Designing a minibinder for an ABM domain-containing protein

The target is an ABM domain-containing protein from Pseudomonadota.

Target sequence: MIIRSAVLEGEVPEADRAHFDRQMRETVLPAIRRYPGIRDVKLRWAAEQEAGAPPVYVVFDLHFDSLEAMHQALASEIRQEVRQQLGTIMPLFQGRVYHLVMSQDA

Starting binder sequence: MIEHYRELMYQIAKRKSEELAEKALRVMDELEERYGDADLTIDEFYELSYPYIKEQGLDEILEEAYDLLNAA

A model of the two together, with the target as the first chain:
């Protein structure tokens, strides 16, 4: 099992937070679920930040059978739709994004 | 899609300085004028614009904008 985690490290201004979160849950996440070959996707919202930990806002966990399946999804037409939806909302996000592509042991 | 880059470049640059934000808008306005009629993908715009944006000293900001567009 391959898990591609997109880590959004940063913050959203309070006035925009409800709108940002709603768009992630109701627009971006459903589009990601339509990636070809994707097995699951989950949003994990930061609940608590321990001392010394990065200020994570939200994480997308995308589950694939293999690196090949992941790359095919990221090359798909659905990918372009996800990018367009992110383009409308990501200007509200103050931070950076990085990815962790990890293999989960059986 | 050039508009998504323009807004992201502006917001990222503004967090660094107002002068950089104004420069980012001028550079993006020029690129929109140059490529605005083309139906460029997010990757195509990035590749075509990168040399000019780097010449202007805005390459790190473009890279950050690109990362945000590829978040998921």
């Amino acid at each position: 099992m391959i898990i591609r985690s997109a880590v959004l490290e940063g913050e959203v201004p309070e006035a925009d937070r409800a709108h940002f979160d709603r768009q992630m849950r109701e627009t971006v996440l459903p589009a990601i679920r339509r990636y070809p070959g994707i097995r699951d996707v989950k949003l994990r919202w930061a609940a608590e930040q321990e001392a010394g930990a990065p200020p994570v806002y939200v994480v997308f966990d995308l589950h694939f059978d293999s690196l090949e399946a992941m790359h095919q999804a990221l090359a798909s037409e659905i990918r372009q739709e996800v990018r367009q939806q992110l383009g409308t909302i990501m200007p509200l996000f103050q931070g950076r994004v990085y990815h962790l592509v990890m293999s989960q042991d059986a | 899609m050039i508009e998504h880059y323009r807004e992201l470049m502006y917001q990222i640059a503004k967090r660094k300085s107002e002068e950089l934000a104004e420069k980012a808008l001028r550079v993006m306005d020029e690129l929109e004028e140059r490529y605005g009629d083309a139906d460029l993908t997010i990757d195509e715009f990035y590749e075509l614009s990168y040399p000019y944006i780097k010449e202007q000293g805005l390459d790190e900001i473009l890279e950050e904008a690109y990362d945000l567009l590829n978040a998921a």

All structures and binding effects described here are computed predictions, not laboratory measurements.

1. Problem: What does Gln11→Val, in the binder's first helix, do? Solution: Predicted binding is essentially unchanged, and the parent sequence stays. Gln11 only grazes target Pro91, whereas valine rests against it. Binder Arg15 and Asn70 also gain hydrogen bonds, to the target's Phe93 backbone and Arg79 respectively, yet the additions bring no clear benefit.

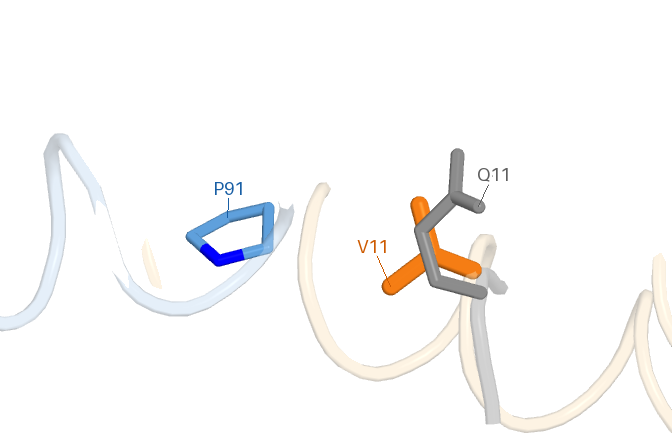
Gln11→Val beside target Pro91, with the old side chain gray, the new one orange and the target blue. Throughout, dashed lines are the polar contacts of just the one model drawn; only those that persist from model to model count as bonds in the text.

2. Problem: How does Asp43→Phe, in the binder's third helix, fare? Solution: The mutant scores below the parent sequence. Aspartate forms a salt bridge with target Arg83, which an uncharged ring cannot replace. That loss is the likely cause, although the mutant's own placement is uncertain.

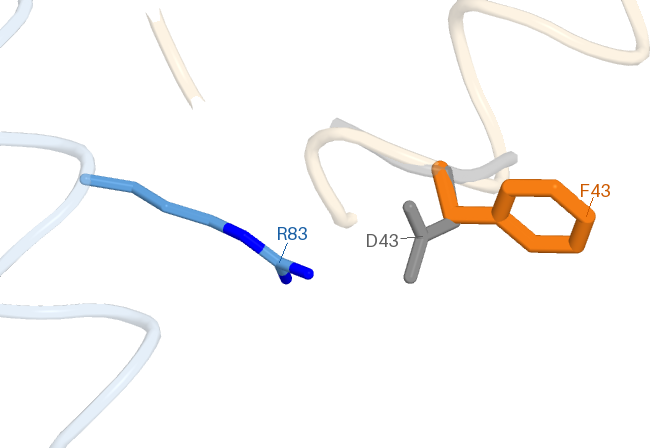
Asp43→Phe beside target Arg83.

3. Problem: What follows from Leu69→Gly in the binder's fourth helix? Solution: Predicted binding is reduced. Leucine only brushes target Arg83, Leu86 and Gly87, and the mutant has no reliable modelled arrangement. Glycine removes the side chain and loosens helices, so leucine may matter for holding this segment in shape.

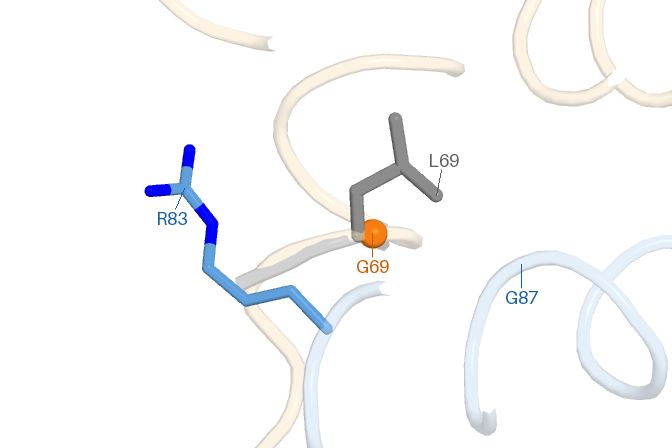
Leu69→Gly with target Arg83 and Gly87.

4. Problem: What about a larger residue there, Leu69→Tyr? Solution: This mutant also scores below the parent sequence. Its contacts cannot be assigned with confidence, but a broad ring with a polar tip may fit poorly where leucine lies near target Arg83 and Gly87.

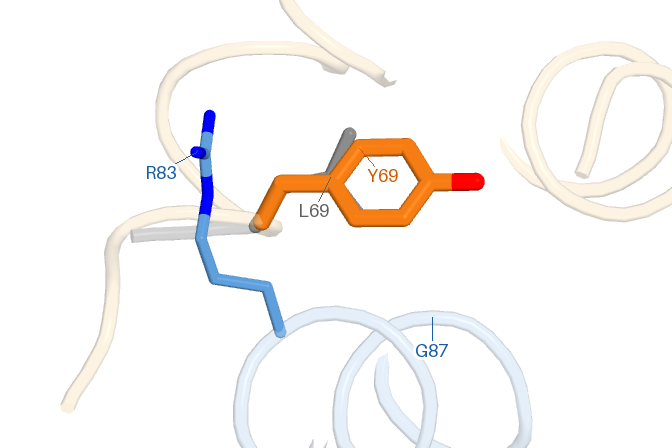
Leu69→Tyr with target Arg83 and Gly87.

5. Problem: What is the effect of Asn70→Ile, next along the binder's fourth helix? Solution: Predicted binding is sharply reduced. Asn70 hydrogen-bonds to target Arg83 through its side chain, and to target Arg79 and His99 through its backbone. The mutant cannot be placed reliably. Isoleucine lacks the polar group, and its branching may also disturb the backbone bonds.

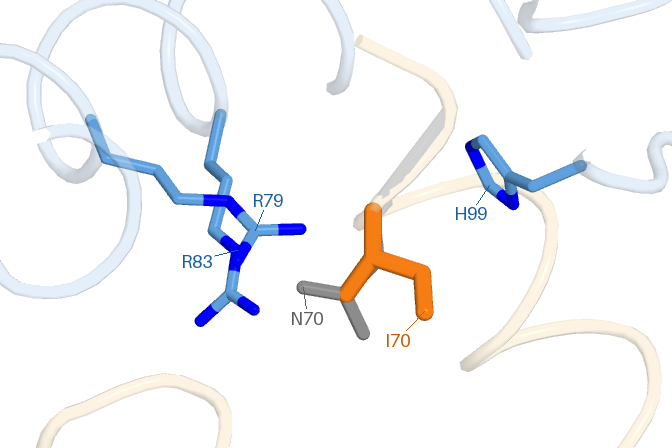
Asn70→Ile among target Arg79, Arg83 and His99.

6. Problem: How does the binder respond to Asn70→Gln? Solution: It scores about level with the parent sequence, which is retained. The longer amide hydrogen-bonds to target Arg79 instead of Arg83 and keeps the backbone bond to His99. Binder Ala71 trades its own backbone bond to His99 for contact with target Met90. One polar arrangement seems to substitute for another.

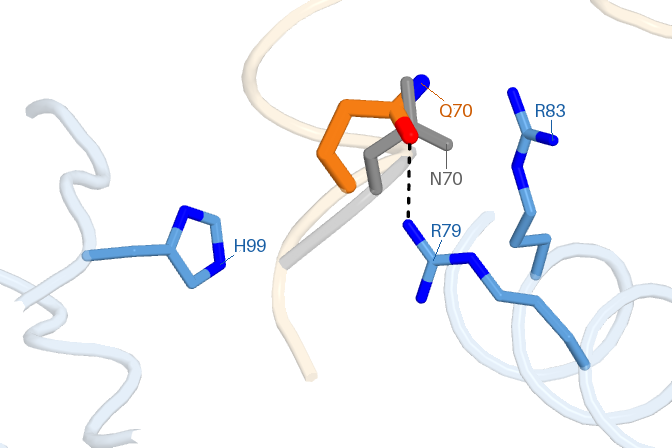
Asn70→Gln among target Arg79, Arg83 and His99.

7. Problem: What happens with Leu68→Phe, also in the binder's fourth helix? Solution: Predicted binding is improved, and this mutant becomes the parent sequence. Leucine lies against target Met90 and Val97; phenylalanine keeps both and reaches Phe93 and Gly95, probably filling this hydrophobic patch better. Elsewhere, binder Arg15 and Asn70 gain hydrogen bonds to the target's Phe93 backbone and Arg79, while binder Ala71 loses its backbone bond to target His99.

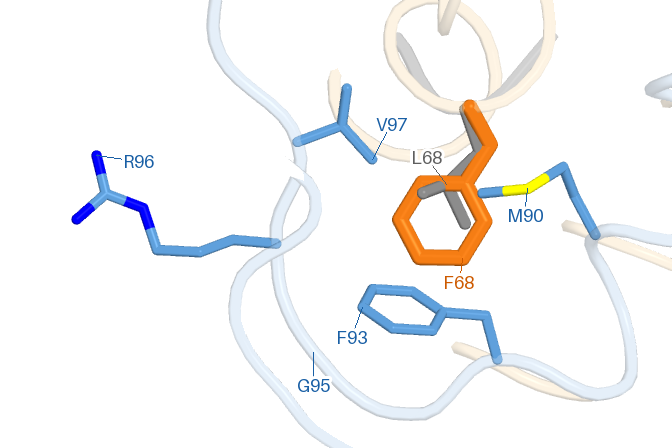
Leu68→Phe with target Met90, Phe93, Gly95, Arg96 and Val97.

8. Problem: Does Asp67→Glu, one position earlier in the binder, make a difference? Solution: Predicted binding is about the same, and the edit is not kept. Aspartate skims target Val97, and glutamate skims His99 as well. With the same charge and only glancing contact, the extra length appears to add little.

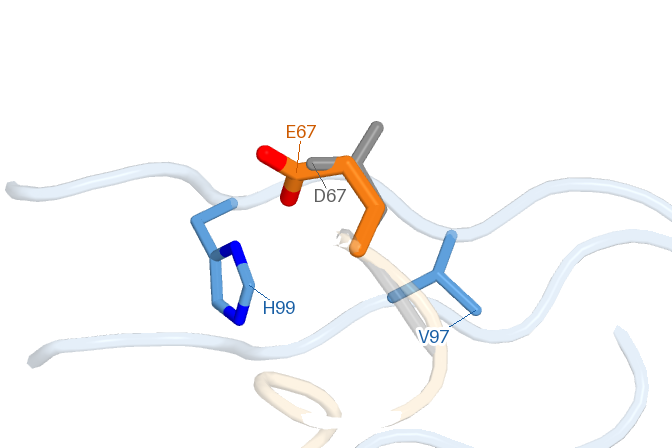
Asp67→Glu near target Val97 and His99.

9. Problem: Where does Ile42→Trp, in the binder's third helix, rank? Solution: It scores above the parent sequence and is carried forward alongside Phe68. Isoleucine rests on target Arg83 alone, while tryptophan spans Arg83 and Gln84. Long polar side chains have hydrocarbon stems, and the wide indole ring plausibly covers more of that surface.

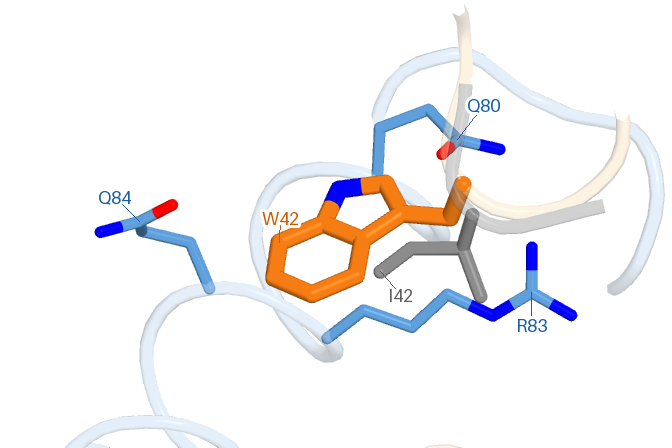
Ile42→Trp with target Gln80, Arg83 and Gln84.

10. Problem: What does shortening a binder side chain with Asn70→Ser do? Solution: Predicted binding hardly moves, so Asn70 stays. Serine keeps the hydrogen bond to target Arg83 and the backbone bond to His99, but lets go of Arg79. Binder Thr41, Trp42 and Asp43 pick up contacts with target Gln80, while binder Arg15 loses a bond to the target's Pro91 backbone. A polar group that reaches either target arginine seems sufficient at position 70.

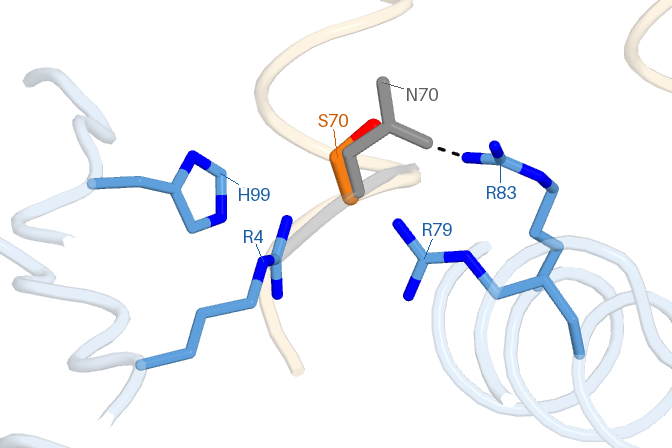
Asn70→Ser with target Arg4, Arg79, Arg83 and His99.

11. Problem: What comes of adding a charge to the binder with Leu69→Glu? Solution: The mutant scores far below the parent sequence. Glutamate replaces leucine's light contacts with a salt bridge to target Arg83, but the interface shifts. Binder Glu7, Leu8 and Arg15 lose their packing against target Pro91, Met90 and Gln94 respectively, while binder Leu8 and Phe68 newly meet target Gly87 and Pro91. The salt bridge apparently cannot repay the loss of leucine's nonpolar fit.

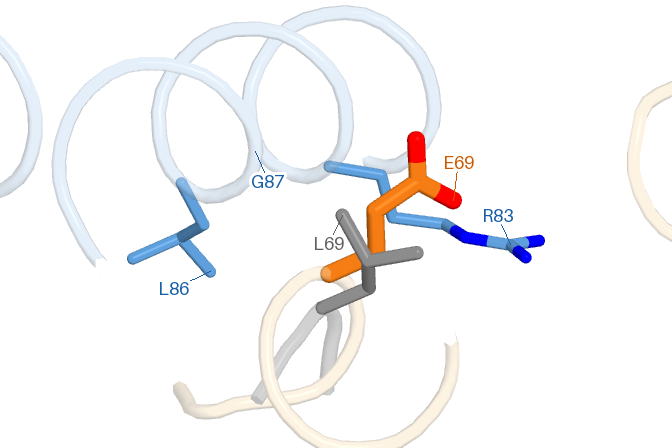
Leu69→Glu near target Arg83, Leu86 and Gly87.

12. Problem: And what of Leu69→Met, which keeps that binder position nonpolar? Solution: Predicted binding is reduced. Methionine still grazes target Arg83 and Leu86, though no longer Gly87, a difference too small to explain the result. Taken with glycine, tyrosine and glutamate, it suggests that leucine's particular shape supports the fourth helix.

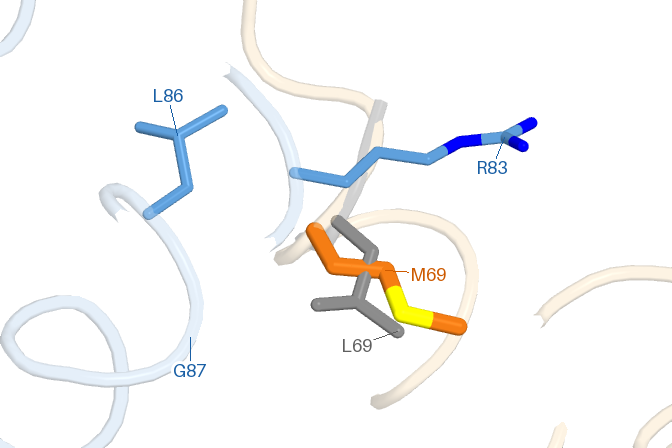
Leu69→Met near target Arg83, Leu86 and Gly87.

13. Problem: How does the binder fare with Trp42→Gln? Solution: It scores below the parent sequence, so tryptophan remains. Glutamine lies against target Arg83 and hydrogen-bonds to it, but gives up Gln84. Binder His4 and Ala72 gain packing with target Gln84 and Leu86 respectively. Even so, broad coverage at position 42 appears to be worth more than the added hydrogen bond.

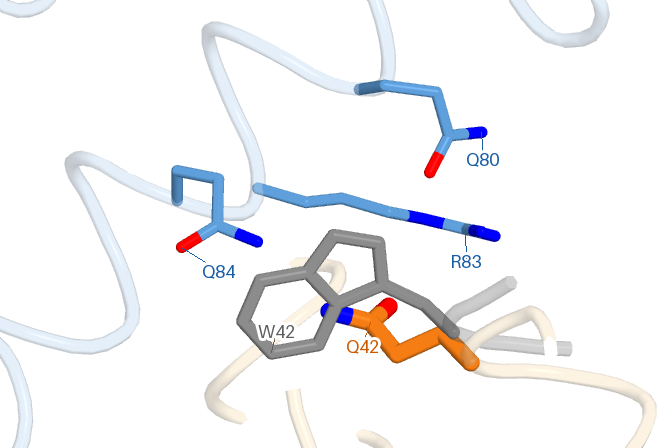
Trp42→Gln with target Gln80, Arg83 and Gln84.

14. Problem: What results from Arg15→Trp in the binder's first helix? Solution: Predicted binding is reduced. Both residues lean on target Gln94, but only arginine hydrogen-bonds to the target backbone at Pro91 and Phe93. Binder Ala71 also loses contact with target Met90. Arginine's reach and several donor groups probably suit these backbone oxygens better than a rigid ring does.

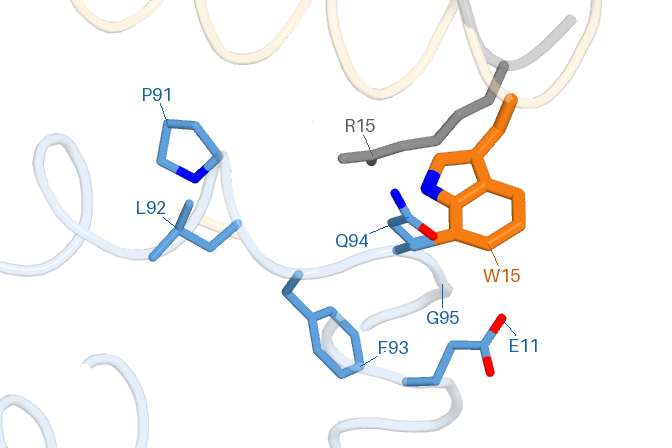
Arg15→Trp with target Glu11 and the stretch from Pro91 to Gly95.

15. Problem: What does Glu64→Thr do in the binder's fourth helix? Solution: Predicted binding is improved, and Thr64 joins Trp42 and Phe68 in the parent sequence. Glutamate has no consistent partner on the target, threonine only brushes target Gly95, and binder Gln11 stops packing against target Pro91. These contacts do not explain the gain.

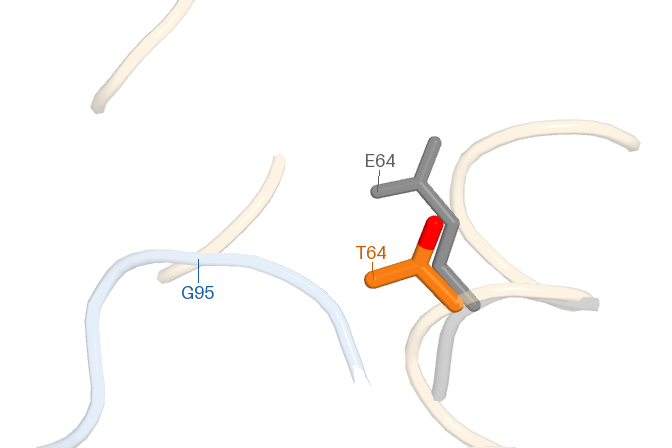
Glu64→Thr beside target Gly95.

16. Problem: How does the binder edit Asp67→Trp compare? Solution: The mutant scores below the parent sequence. Aspartate by now sits against target Val97, which tryptophan only skims, although binder Gln11 regains target Pro91. Since glutamate is tolerated here, either the ring's bulk or the lost charge may be responsible.

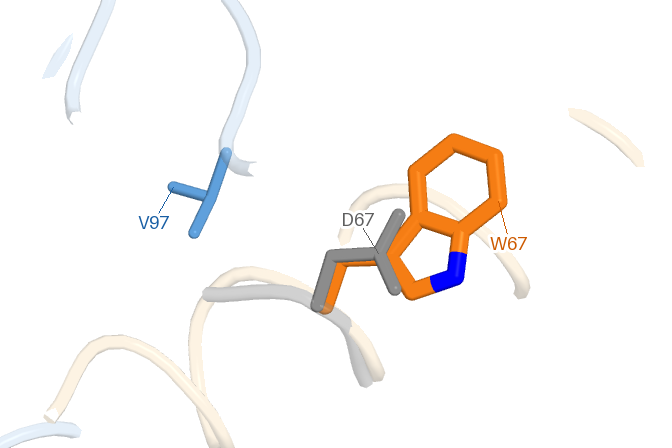
Asp67→Trp beside target Val97.

17. Problem: What happens with His4→Asn, early in the binder's first helix? Solution: Predicted binding is practically unchanged, and His4 stays. Asparagine keeps the hydrogen bond to target Gln84 and the packing against Gly87, but drops the bond to Gly87's backbone and the contact with Thr88. Binder Gln11 settles onto target Pro91. The retained contacts may be the ones that matter most.

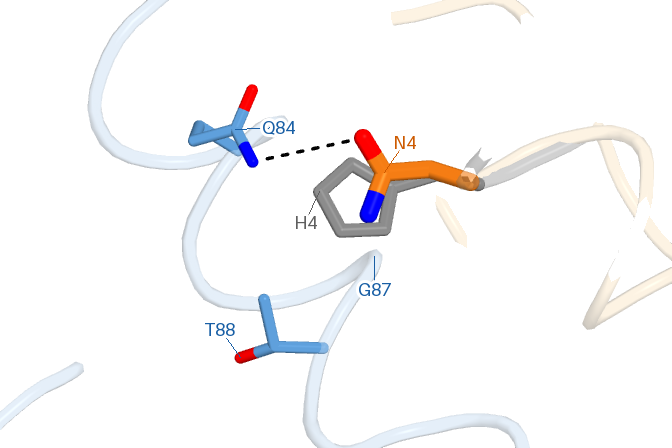
His4→Asn with target Gln84, Gly87 and Thr88.

18. Problem: What is the outcome of Leu8→Glu, one turn along the same binder helix? Solution: Predicted binding is greatly reduced. Glutamate lies against target Met90 and Pro91 just as leucine does, and binder Gln11 gains contact with Pro91. The likely cost is chemical: a charged group must shed water to occupy a nonpolar patch that offers it no partner.

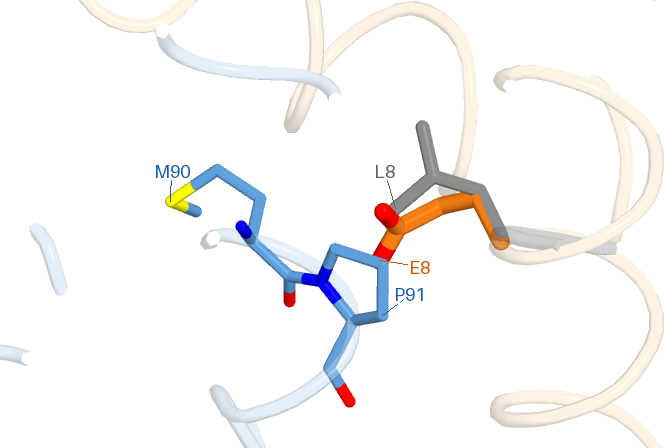
Leu8→Glu with target Met90 and Pro91.

The best design overall combines Ile42→Trp, Glu64→Thr and Leu68→Phe. Its predicted binding is greatly improved over the start, and its interface is modelled with confidence.

Final binder sequence: MIEHYRELMYQIAKRKSEELAEKALRVMDELEERYGDADLTWDEFYELSYPYIKEQGLDEILETAYDFLNAA

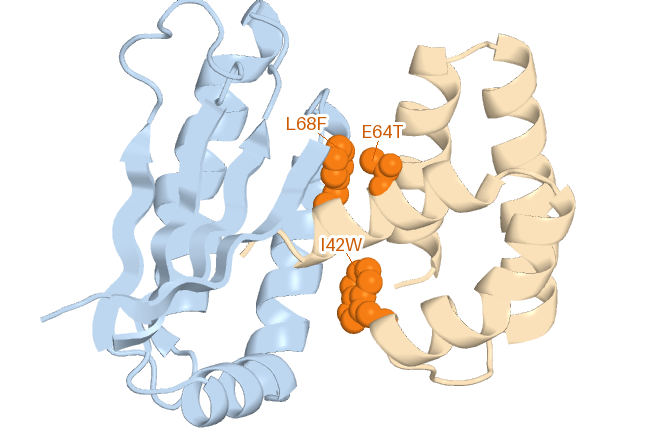
The whole final complex, with the target pale blue, the binder pale orange and the side chains that differ from the start as orange spheres.

Against this target, the predictions favor nonpolar cover for the surface around target Met90, Pro91 and Val97, supplied by leucine at binder position 8 and phenylalanine at 68. They also favor a broad aromatic at binder position 42, over target Arg83 and Gln84. The preferred polar partners are binder Asp43 for target Arg83, binder Arg15 for the target backbone at Pro91 and Phe93, and asparagine, glutamine or serine at binder position 70 for target Arg79 or Arg83. Binder position 4 accepts histidine or asparagine, and 67 accepts either acid. Binder Leu69 and Thr64 are preferred despite little direct contact.

The predictions argue most strongly against glutamate at binder position 8 or 69 and isoleucine at 70. They also disfavor the large rings tried at 15, 43, 67 and 69, so added bulk appears useful only where there is a matching surface to cover.